Changes to a nanobody at its interface with a DUF1579 protein

The target is a DUF1579 domain-containing protein from a Calditrichota bacterium, possibly one domain of it. The site spans strands and loops, mixing aromatic side chains with polar residues and glycines.

Target sequence: MKNLLILLTLIPVFCFAQNKRLSIFDNLVGKTWVAEGVWQNGNPFKQEKTFEYSLDSTIVIANTLGFIDKTQTKFGKRNFGIRQYDKNSDSIRFWEFDVFGGLNTGTVLAEGKNLFYQYEYGGMQLTNMWEFVNDSIYNFKVGIRKNGRWAKLFLNTKFISSE

Starting nanobody (VHH) sequence: QVQLVESGGGSVQAGGSLRLSCAASGTTYGLFAMGWFRQAPGKEREGVAALMTKFSVPYYADSVKGRFTVSLDNAKNTVYLQMNSLKPEDTALYYCAAPVRPSKPRLSAKGFSYWGQGTQVTVSA

In silico complex, binder last:
């Protein structure tokens, strides 16, 4: 009698299919990330990024606010990005659209808690590194990275979660 | 429409210097890259130097490396070519050029779609 009652009180468990490959973005999702810095050529860098899971966690959407003009006096919607696991290549791919009609594509790799966006830009193989410091801070580096070392570094700043 | 206007050409004696300018207009954010090409009479147009503007990454032909420097004034949307230690073989019509979008190779004319009218550089022995 008591064993039958336990069985009758079960609530259906919703099991969402989760793409475990995208869990590398867990710490980025649901936070607002802010960075300020200076490119190696002296140009200012300022961005605000948000990340969210979408389509049953089969993609990550990234929205970026930043400078939208050549004089760097206007701040607005700068980039829209998508990250998706591609089982054909067994890799996380990304698409990053900018406000000027540009598109960068490549892959995202994880090493521990560090993230590496790898892409071609004007014939250069570039890396954007999110180097984990803690849940609220990443070092953010952009440059040419070969054999785990920076051959050239174009940006070295931090993203800080401001909630 | 993107327009490129070269200036700064002229005549100098060998060993002298000139600075070329290329002002760009008709673009909202600027150009991905700007390049310098040259053409001597009876010769093919050749790449001299180029700058990828976002990171200020320069590219030089071997014949000018160490003598020429390319730079950008981002506020004026203007690229410069500083030409030092000029030689008679540098005599040519110098063109400014820009691509529509990022491409390879960096000093190949095939990747460039916008062209200026050119400015003459003459280096006497």
């Amino acid at each position: 009698m008591k064993n039958l009652l336990i069985l009758l009180t079960l609530i259906p468990v919703f099991c969402f299919a989760q793409n475990k490959r995208l869990s590398i973005f867990d710490n980025l999702v649901g936070k607002t990330w802010v960075a300020e810095g200076v490119w190696q050529n002296g140009n200012p860098f300022k961005q605000e990024k948000t990340f969210e899971y979408s389509l049953d966690s089969t993609i990550v959407i990234a929205n970026t606010l930043g400078f939208i003009d050549k004089t760097q006096t206007k701040f607005g919607k700068r980039n829209f990005g998508i990250r998706q696991y591609d089982k054909n290549s067994d890799s996380i791919r990304f698409w990053e659209f900018d406000v000027f009609g540009g598109l960068n594509t490549g892959t995202v790799l994880a090493e521990g808690k560090n993230l590496f966006y790898q892409y071609e830009y004007g014939g250069m193989q570039l890396t954007n590194m999110w180097e984990f410091v803690n849940d609220s801070i990443y070092n953010f580096k952009v440059g040419i990275r070969k054999n785990g070392r920076w051959a050239k570094l174009f940006l070295n700043t931090k993203f800080i979660s401001s909630e | 429409q993107v327009q490129l206007v070269e200036s700064g050409g002229g005549s100098v004696q060998a060993g002298g210097s000139l600075r070329l300018s290329c002002a760009a207009s008709g673009t909202t954010y600027g150009l991905f890259a700007m390049g310098w090409f040259r053409q001597a009479p009876g010769k093919e147009r050749e790449g001299v130097a180029a700058l990828m503007t976002k990171f200020s990454v320069p590219y030089y032909a071997d014949s000018v490396k160490g003598r020429f420097t390319v730079s950008l004034d981002n506020a004026k949307n203007t690229v410069y070519l500083q030409m030092n230690s000029l030689k008679p073989e540098d005599t040519a019509l110098y063109y400014c050029a820009a691509p529509v979008r990022p491409s390879k190779p960096r000093l190949s004319a095939k990747g460039f779609s916008y062209w200026g009218q050119g400015t003459q550089v003459t280096v006497s022995a």

All structures and binding outcomes here are computed, not measured. Numbering runs sequentially along each chain, not by an antibody scheme. Each mutant is built on, and compared with, the best binder so far, called the reference.

The first mutant has arginine in place of Lys54 (CDR2) and aspartate in place of Pro102 (CDR3). Lys54 meets target Trp39, Asn41 and Tyr121, near the like-charged Arg78; Pro102 has no steady partner. We would expect weaker binding than the reference's. No reliable pose emerges, so contacts cannot explain why.

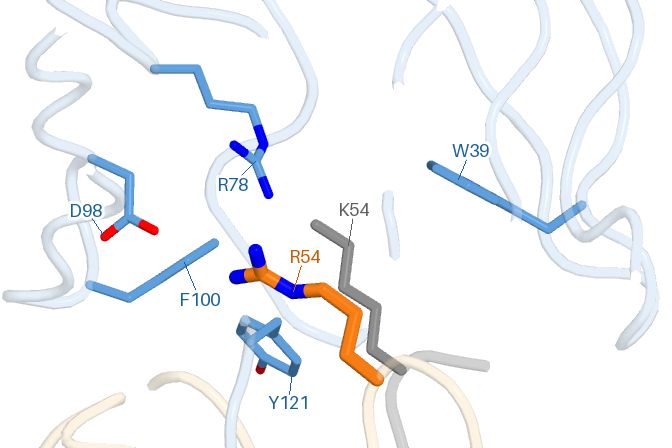
Arginine in place of Lys54 (old side chain gray, new orange), with target Trp39, Arg78 and Tyr121 in blue. In every panel, a dashed line is a polar contact in that particular model; the text counts only contacts that most of the models share.

Leucine in place of Val57 (CDR2), which rests on target Met124 and Phe154, accompanies histidine in place of Ser103 (CDR3), which grazes target Gly122. Introducing them keeps predicted affinity about level. Leu57 trades target Phe154 for Lys152, apparently an even exchange.

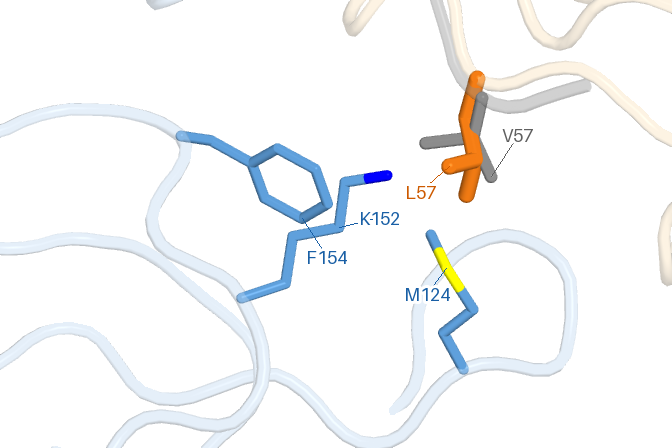
Leucine in place of Val57, with target Met124, Lys152 and Phe154.

Next come leucine in place of Met52 (CDR2), valine in place of Ser103 and aspartate in place of Ser113 (CDR3). Only Met52 packs appreciably, against target Gly122 and Met124. As modelled, the mutant binds about equally well. Leu52 lies against target Tyr121 and Gly122, plausibly replacing one hydrophobic contact with another.

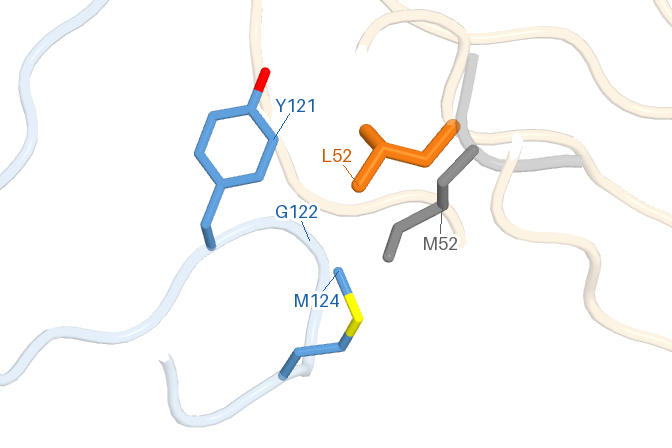
Leucine in place of Met52, with target Tyr121, Gly122 and Met124.

Another mutant has aspartate in place of Tyr29 (CDR1), tyrosine in place of Phe55 (CDR2) and glutamate in place of Pro102. Tyr29 touches target Ile68 and Phe100, while Phe55 sits among target Trp39, Tyr121, Met124, Leu126 and Phe154. The changes are predicted to render the binder far less potent. No dependable pose results, though added polarity may suit these hydrophobic patches poorly.

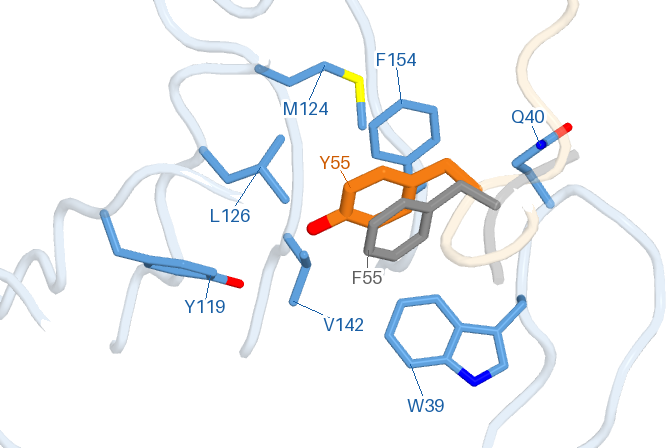
Tyrosine in place of Phe55, overlaid on the reference pose, with target Trp39, Leu126 and Phe154.

Leucine in place of Met52 returns with histidine in place of Arg101 and proline in place of Arg106, two CDR3 arginines lacking steady contacts. Binding is expected to increase, and all three are carried forward. His101 meets target Gly102, Pro106 grazes target Gly122, and Pro102 gains a backbone hydrogen bond to that glycine, suggesting a better-seated CDR3.

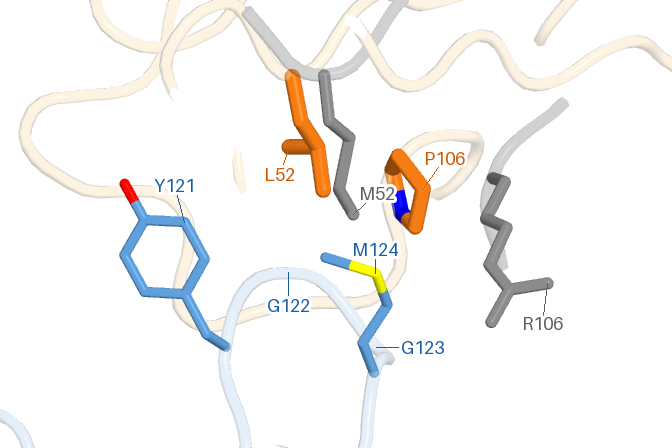
Leucine in place of Met52 and proline in place of Arg106, with target Tyr121, Gly122 and Met124.

Aspartate in place of Lys54 and leucine in place of Phe55, both beside target Trp39 and Tyr121, come with glutamate in place of the noncontacting Pro99 (CDR3). The binder's modelled hold is stronger, and this becomes the reference. Asp54 hydrogen-bonds to target Tyr121, and Leu55 retains the three aromatic partners. Removing a positive charge near target Arg78 may also help.

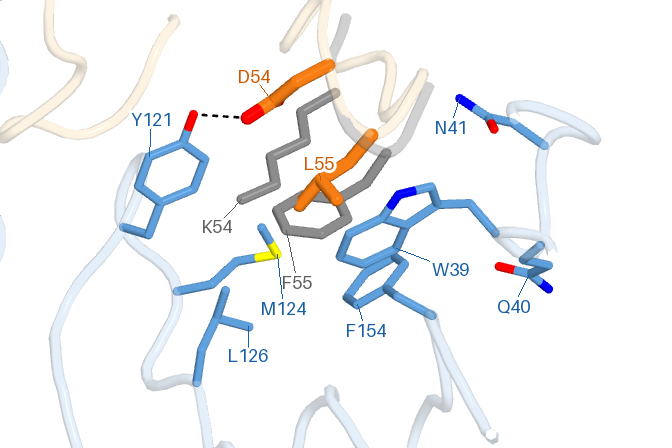
Leucine in place of Phe55 and aspartate in place of Lys54, with target Trp39, Tyr121 and Phe154.

Tyrosine in place of Leu31 (CDR1) and isoleucine in place of Ser103 alter residues that brush target Lys70 and Glu120, respectively. We would expect stronger binding, and both are kept. Tyr31 forms a backbone hydrogen bond with target Lys70. Ile103 rests on target Glu120 and pairs its backbone with target Gly122 and Gly123, possibly because branched side chains favor extended backbones.

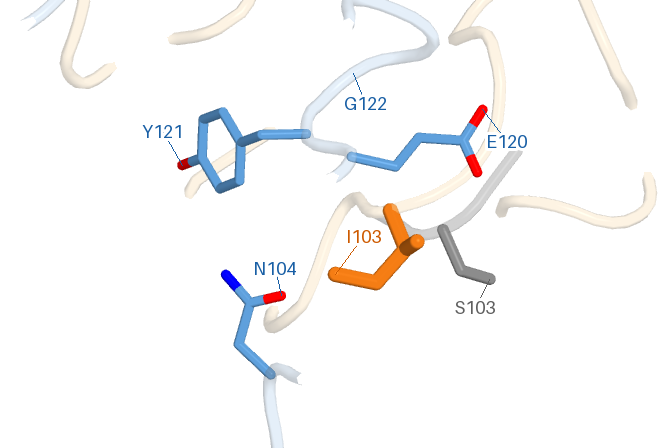
Isoleucine in place of Ser103, with target Glu120 and Gly122.

The next mutant has serine in place of Gly30 (CDR1), threonine in place of Val100 and tyrosine in place of Lys104 (both CDR3). The originals lightly touch target Lys70, Phe100 and the Gly122–Gly123 loop, respectively. Introducing these changes lowers predicted affinity. Ser30 and Tyr104 gain contacts while Thr100 loses its own, leaving no clear explanation.

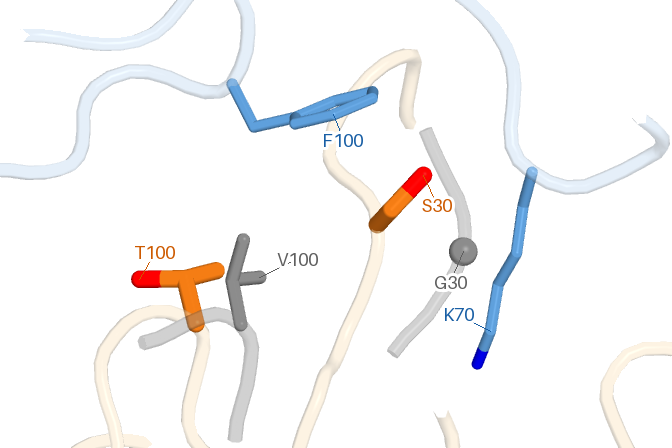
Serine in place of Gly30 and threonine in place of Val100, with target Lys70 and Phe100.

Phenylalanine in place of Tyr29, isoleucine in place of Phe32 and valine in place of Leu55 are combined. Both CDR1 rings lie against target Phe100, and Leu55 against target Trp39, Tyr121 and Phe154. Modelled in complex, this seems a far weaker binder. Phe29 keeps its partner, but Ile32 leaves target Phe100 and Val55 reaches only target Phe154. Binder Tyr31 and Ile103 lose their backbone bonds, suggesting that the smaller side chains loosen the whole interface.

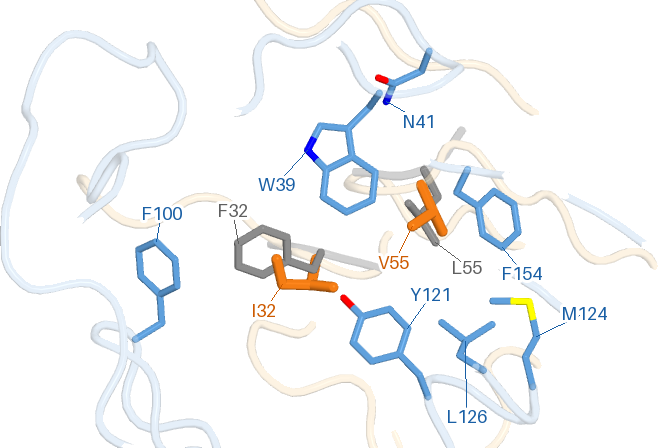
Valine in place of Leu55 and isoleucine in place of Phe32, with target Trp39, Phe100 and Phe154.

Tyrosine in place of Asp54 joins arginine in place of Ile103 and asparagine in place of Lys104. Asp54 hydrogen-bonds to target Asn41, Asn43 and Tyr121; Ile103 pairs with the target's glycine loop, which Lys104 skims. The changes render the binder less potent in prediction. Tyr54 meets target Trp39, but bonds to target Asn43, Tyr121 and both glycines disappear, probably outweighing that gain.

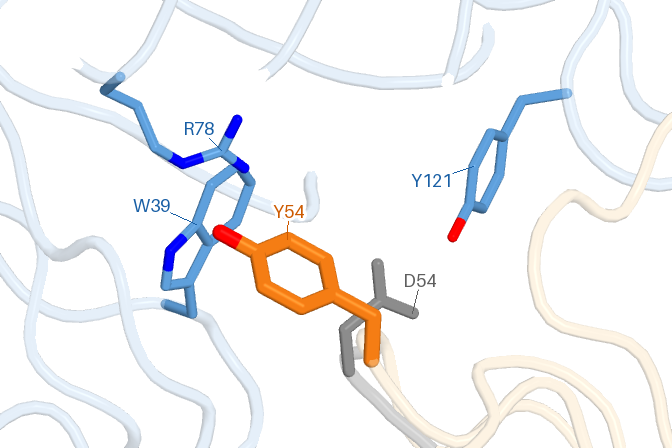
Tyrosine in place of Asp54, with target Trp39, Arg78 and Tyr121.

Aspartate in place of Pro102 is tested alone. The proline lies on target Tyr121 and pairs its backbone with target Gly122. Binding is expected to decrease sharply. Asp102 still hydrogen-bonds to that glycine but loses the tyrosine, and neighboring contacts rearrange. Proline's rigid, nonpolar ring likely both shapes CDR3 and suits the aromatic surface.

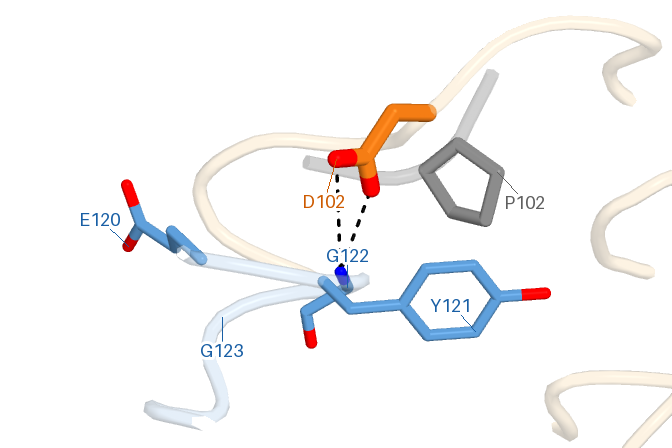
Aspartate in place of Pro102, with target Glu120, Tyr121 and Gly122.

Aspartate in place of Tyr29 and valine in place of Ile103 alter residues resting on target Phe100 and Glu120, respectively. The binder's computed hold is weaker. Val103 preserves the isoleucine's contacts, whereas Asp29 leaves target Phe100 for Lys70, making lost aromatic packing the likelier cause.

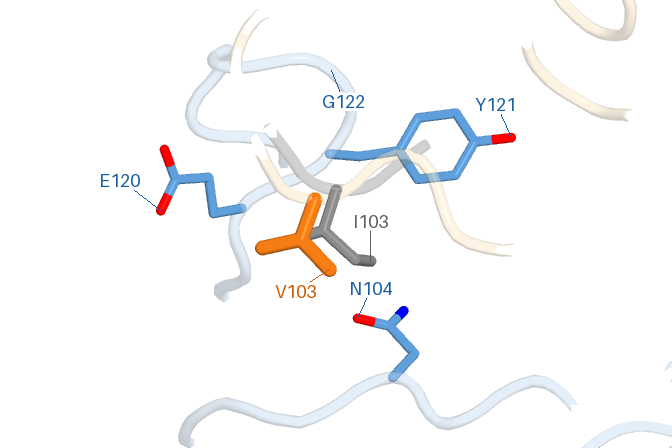
Valine in place of Ile103, with target Glu120 and Gly122.

Proline in place of Phe32, which touches target Lys70 and Phe100, accompanies glutamate in place of Ile103, beside target Glu120. We would expect weaker binding. Pro32 only grazes target Tyr121, and Glu103 keeps the backbone bonds without the side-chain packing. Either loss, or repulsion between the glutamates, could contribute.

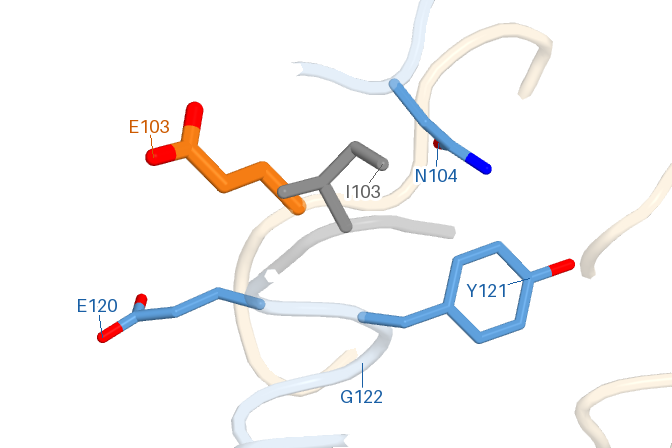
Glutamate in place of Ile103, with target Glu120 and Gly122.

In CDR2, methionine in place of Thr53 comes with glutamine in place of Asp54. Thr53 hydrogen-bonds to target Lys70, and Asp54 to target Asn41, Asn43 and Tyr121. Introducing the pair greatly lowers predicted affinity. Of those bonds only the one to Asn41 survives, suggesting that longer side chains fit this polar network poorly.

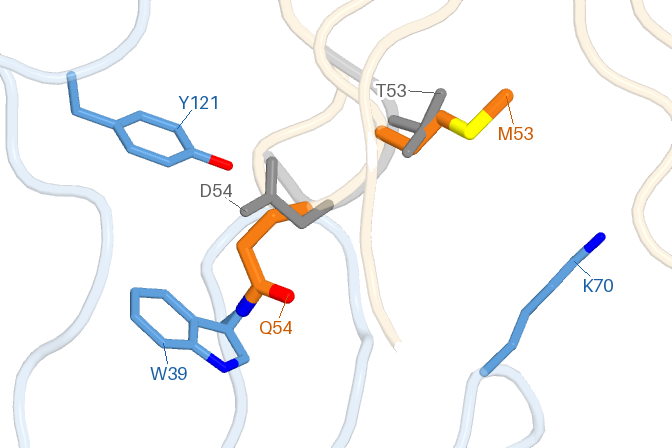
Glutamine in place of Asp54 and methionine in place of Thr53, with target Trp39, Lys70 and Tyr121.

Glycine in place of Ile103 removes the side chain lying on target Glu120. As modelled, the mutant seems no different as a binder, and the reference stands. Gly103 merely brushes target Asn104 and Glu120, without the backbone bonds. New packing by binder Phe32 and Asn74 may compensate, or isoleucine may matter less than its contacts suggest.

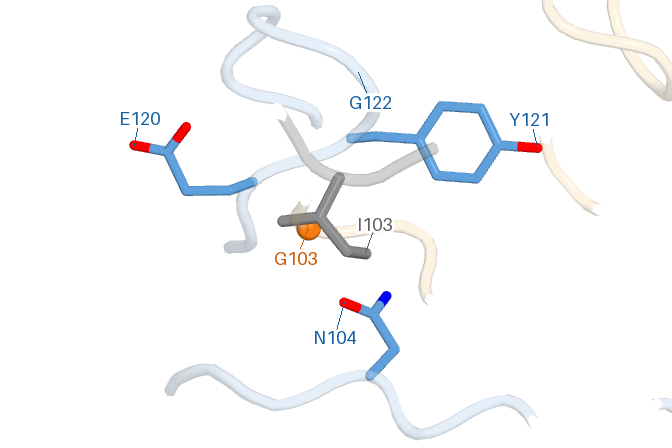
Glycine in place of Ile103, with target Asn104 and Glu120.

A further mutant has arginine in place of Tyr29, alanine in place of Asp54 and arginine in place of His101. Tyr29 touches target Phe100, Asp54 bonds to target Tyr121, and His101 to the backbone of target Phe100 and Gly102. The changes are predicted to render the binder much less potent. Arg29 still reaches target Phe100, but Ala54 and Arg101 lose those bonds and binder Pro102 disengages, so the damage is probably shared.

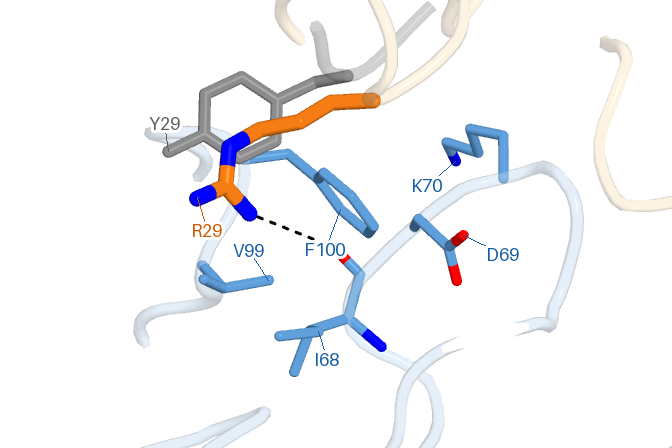
Arginine in place of Tyr29, with target Val99 and Phe100.

Alanine in place of Gly111 alters a CDR3 residue with no steady target partner. Binding is expected to increase, and the change is kept. Ala111 has no partner either, so contacts do not explain the gain; it may stiffen the loop.

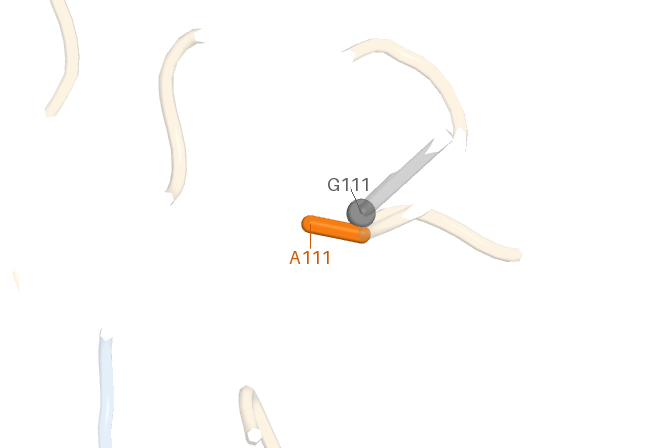
Alanine in place of Gly111, with no target residue near enough to draw.

Methionine in place of Tyr29 exchanges the ring on target Phe100 for a flexible chain. The binder's predicted hold is far weaker. Met29 scarcely reaches that phenylalanine, suggesting that hydrophobicity alone cannot replace ring-to-ring packing.

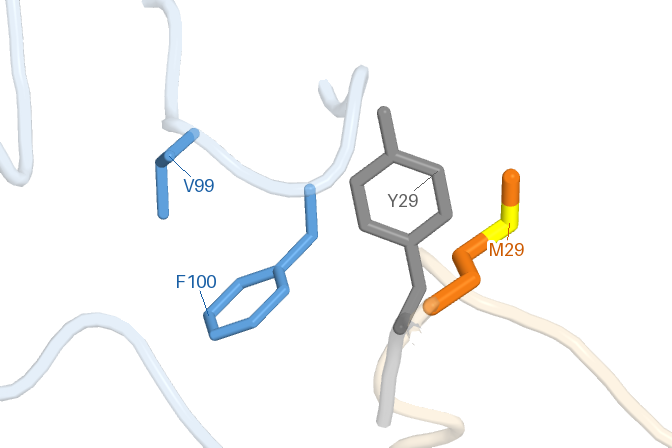
Methionine in place of Tyr29, with target Val99 and Phe100.

The best design carries Tyr31, Leu52, Asp54, Leu55, Glu99, His101, Ile103, Pro106 and Ala111. It is predicted to bind far better than the starting nanobody, through a confidently modelled interface.

Final sequence: QVQLVESGGGSVQAGGSLRLSCAASGTTYGYFAMGWFRQAPGKEREGVAALLTDLSVPYYADSVKGRFTVSLDNAKNTVYLQMNSLKPEDTALYYCAAEVHPIKPPLSAKAFSYWGQGTQVTVSA

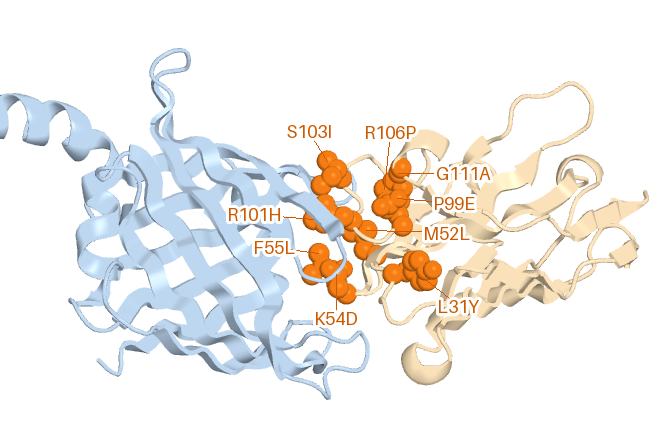
The final complex, with target pale blue, binder pale orange and changed side chains as orange spheres.

The predictions favor aromatic rings at binder positions 29 and 32 against target Phe100, and leucine at 55 among target Trp39, Tyr121 and Phe154. They favor short polar residues at 53 and 54, with threonine bonding to target Lys70 and aspartate to target Tyr121. In CDR3 they favor His101 along the target's Gly102–Asn104 strand, Pro102 against target Tyr121 and Gly122, and alanine at the noncontacting position 111, while 103 accepts isoleucine or glycine. Single changes support the preferences at 29, 102 and 111; most others rest on combined changes. The predictions disfavor methionine at 29 and aspartate at 102 and, less certainly, smaller side chains at 32, valine at 55, bulky residues at 53 and 54, and charge at 103.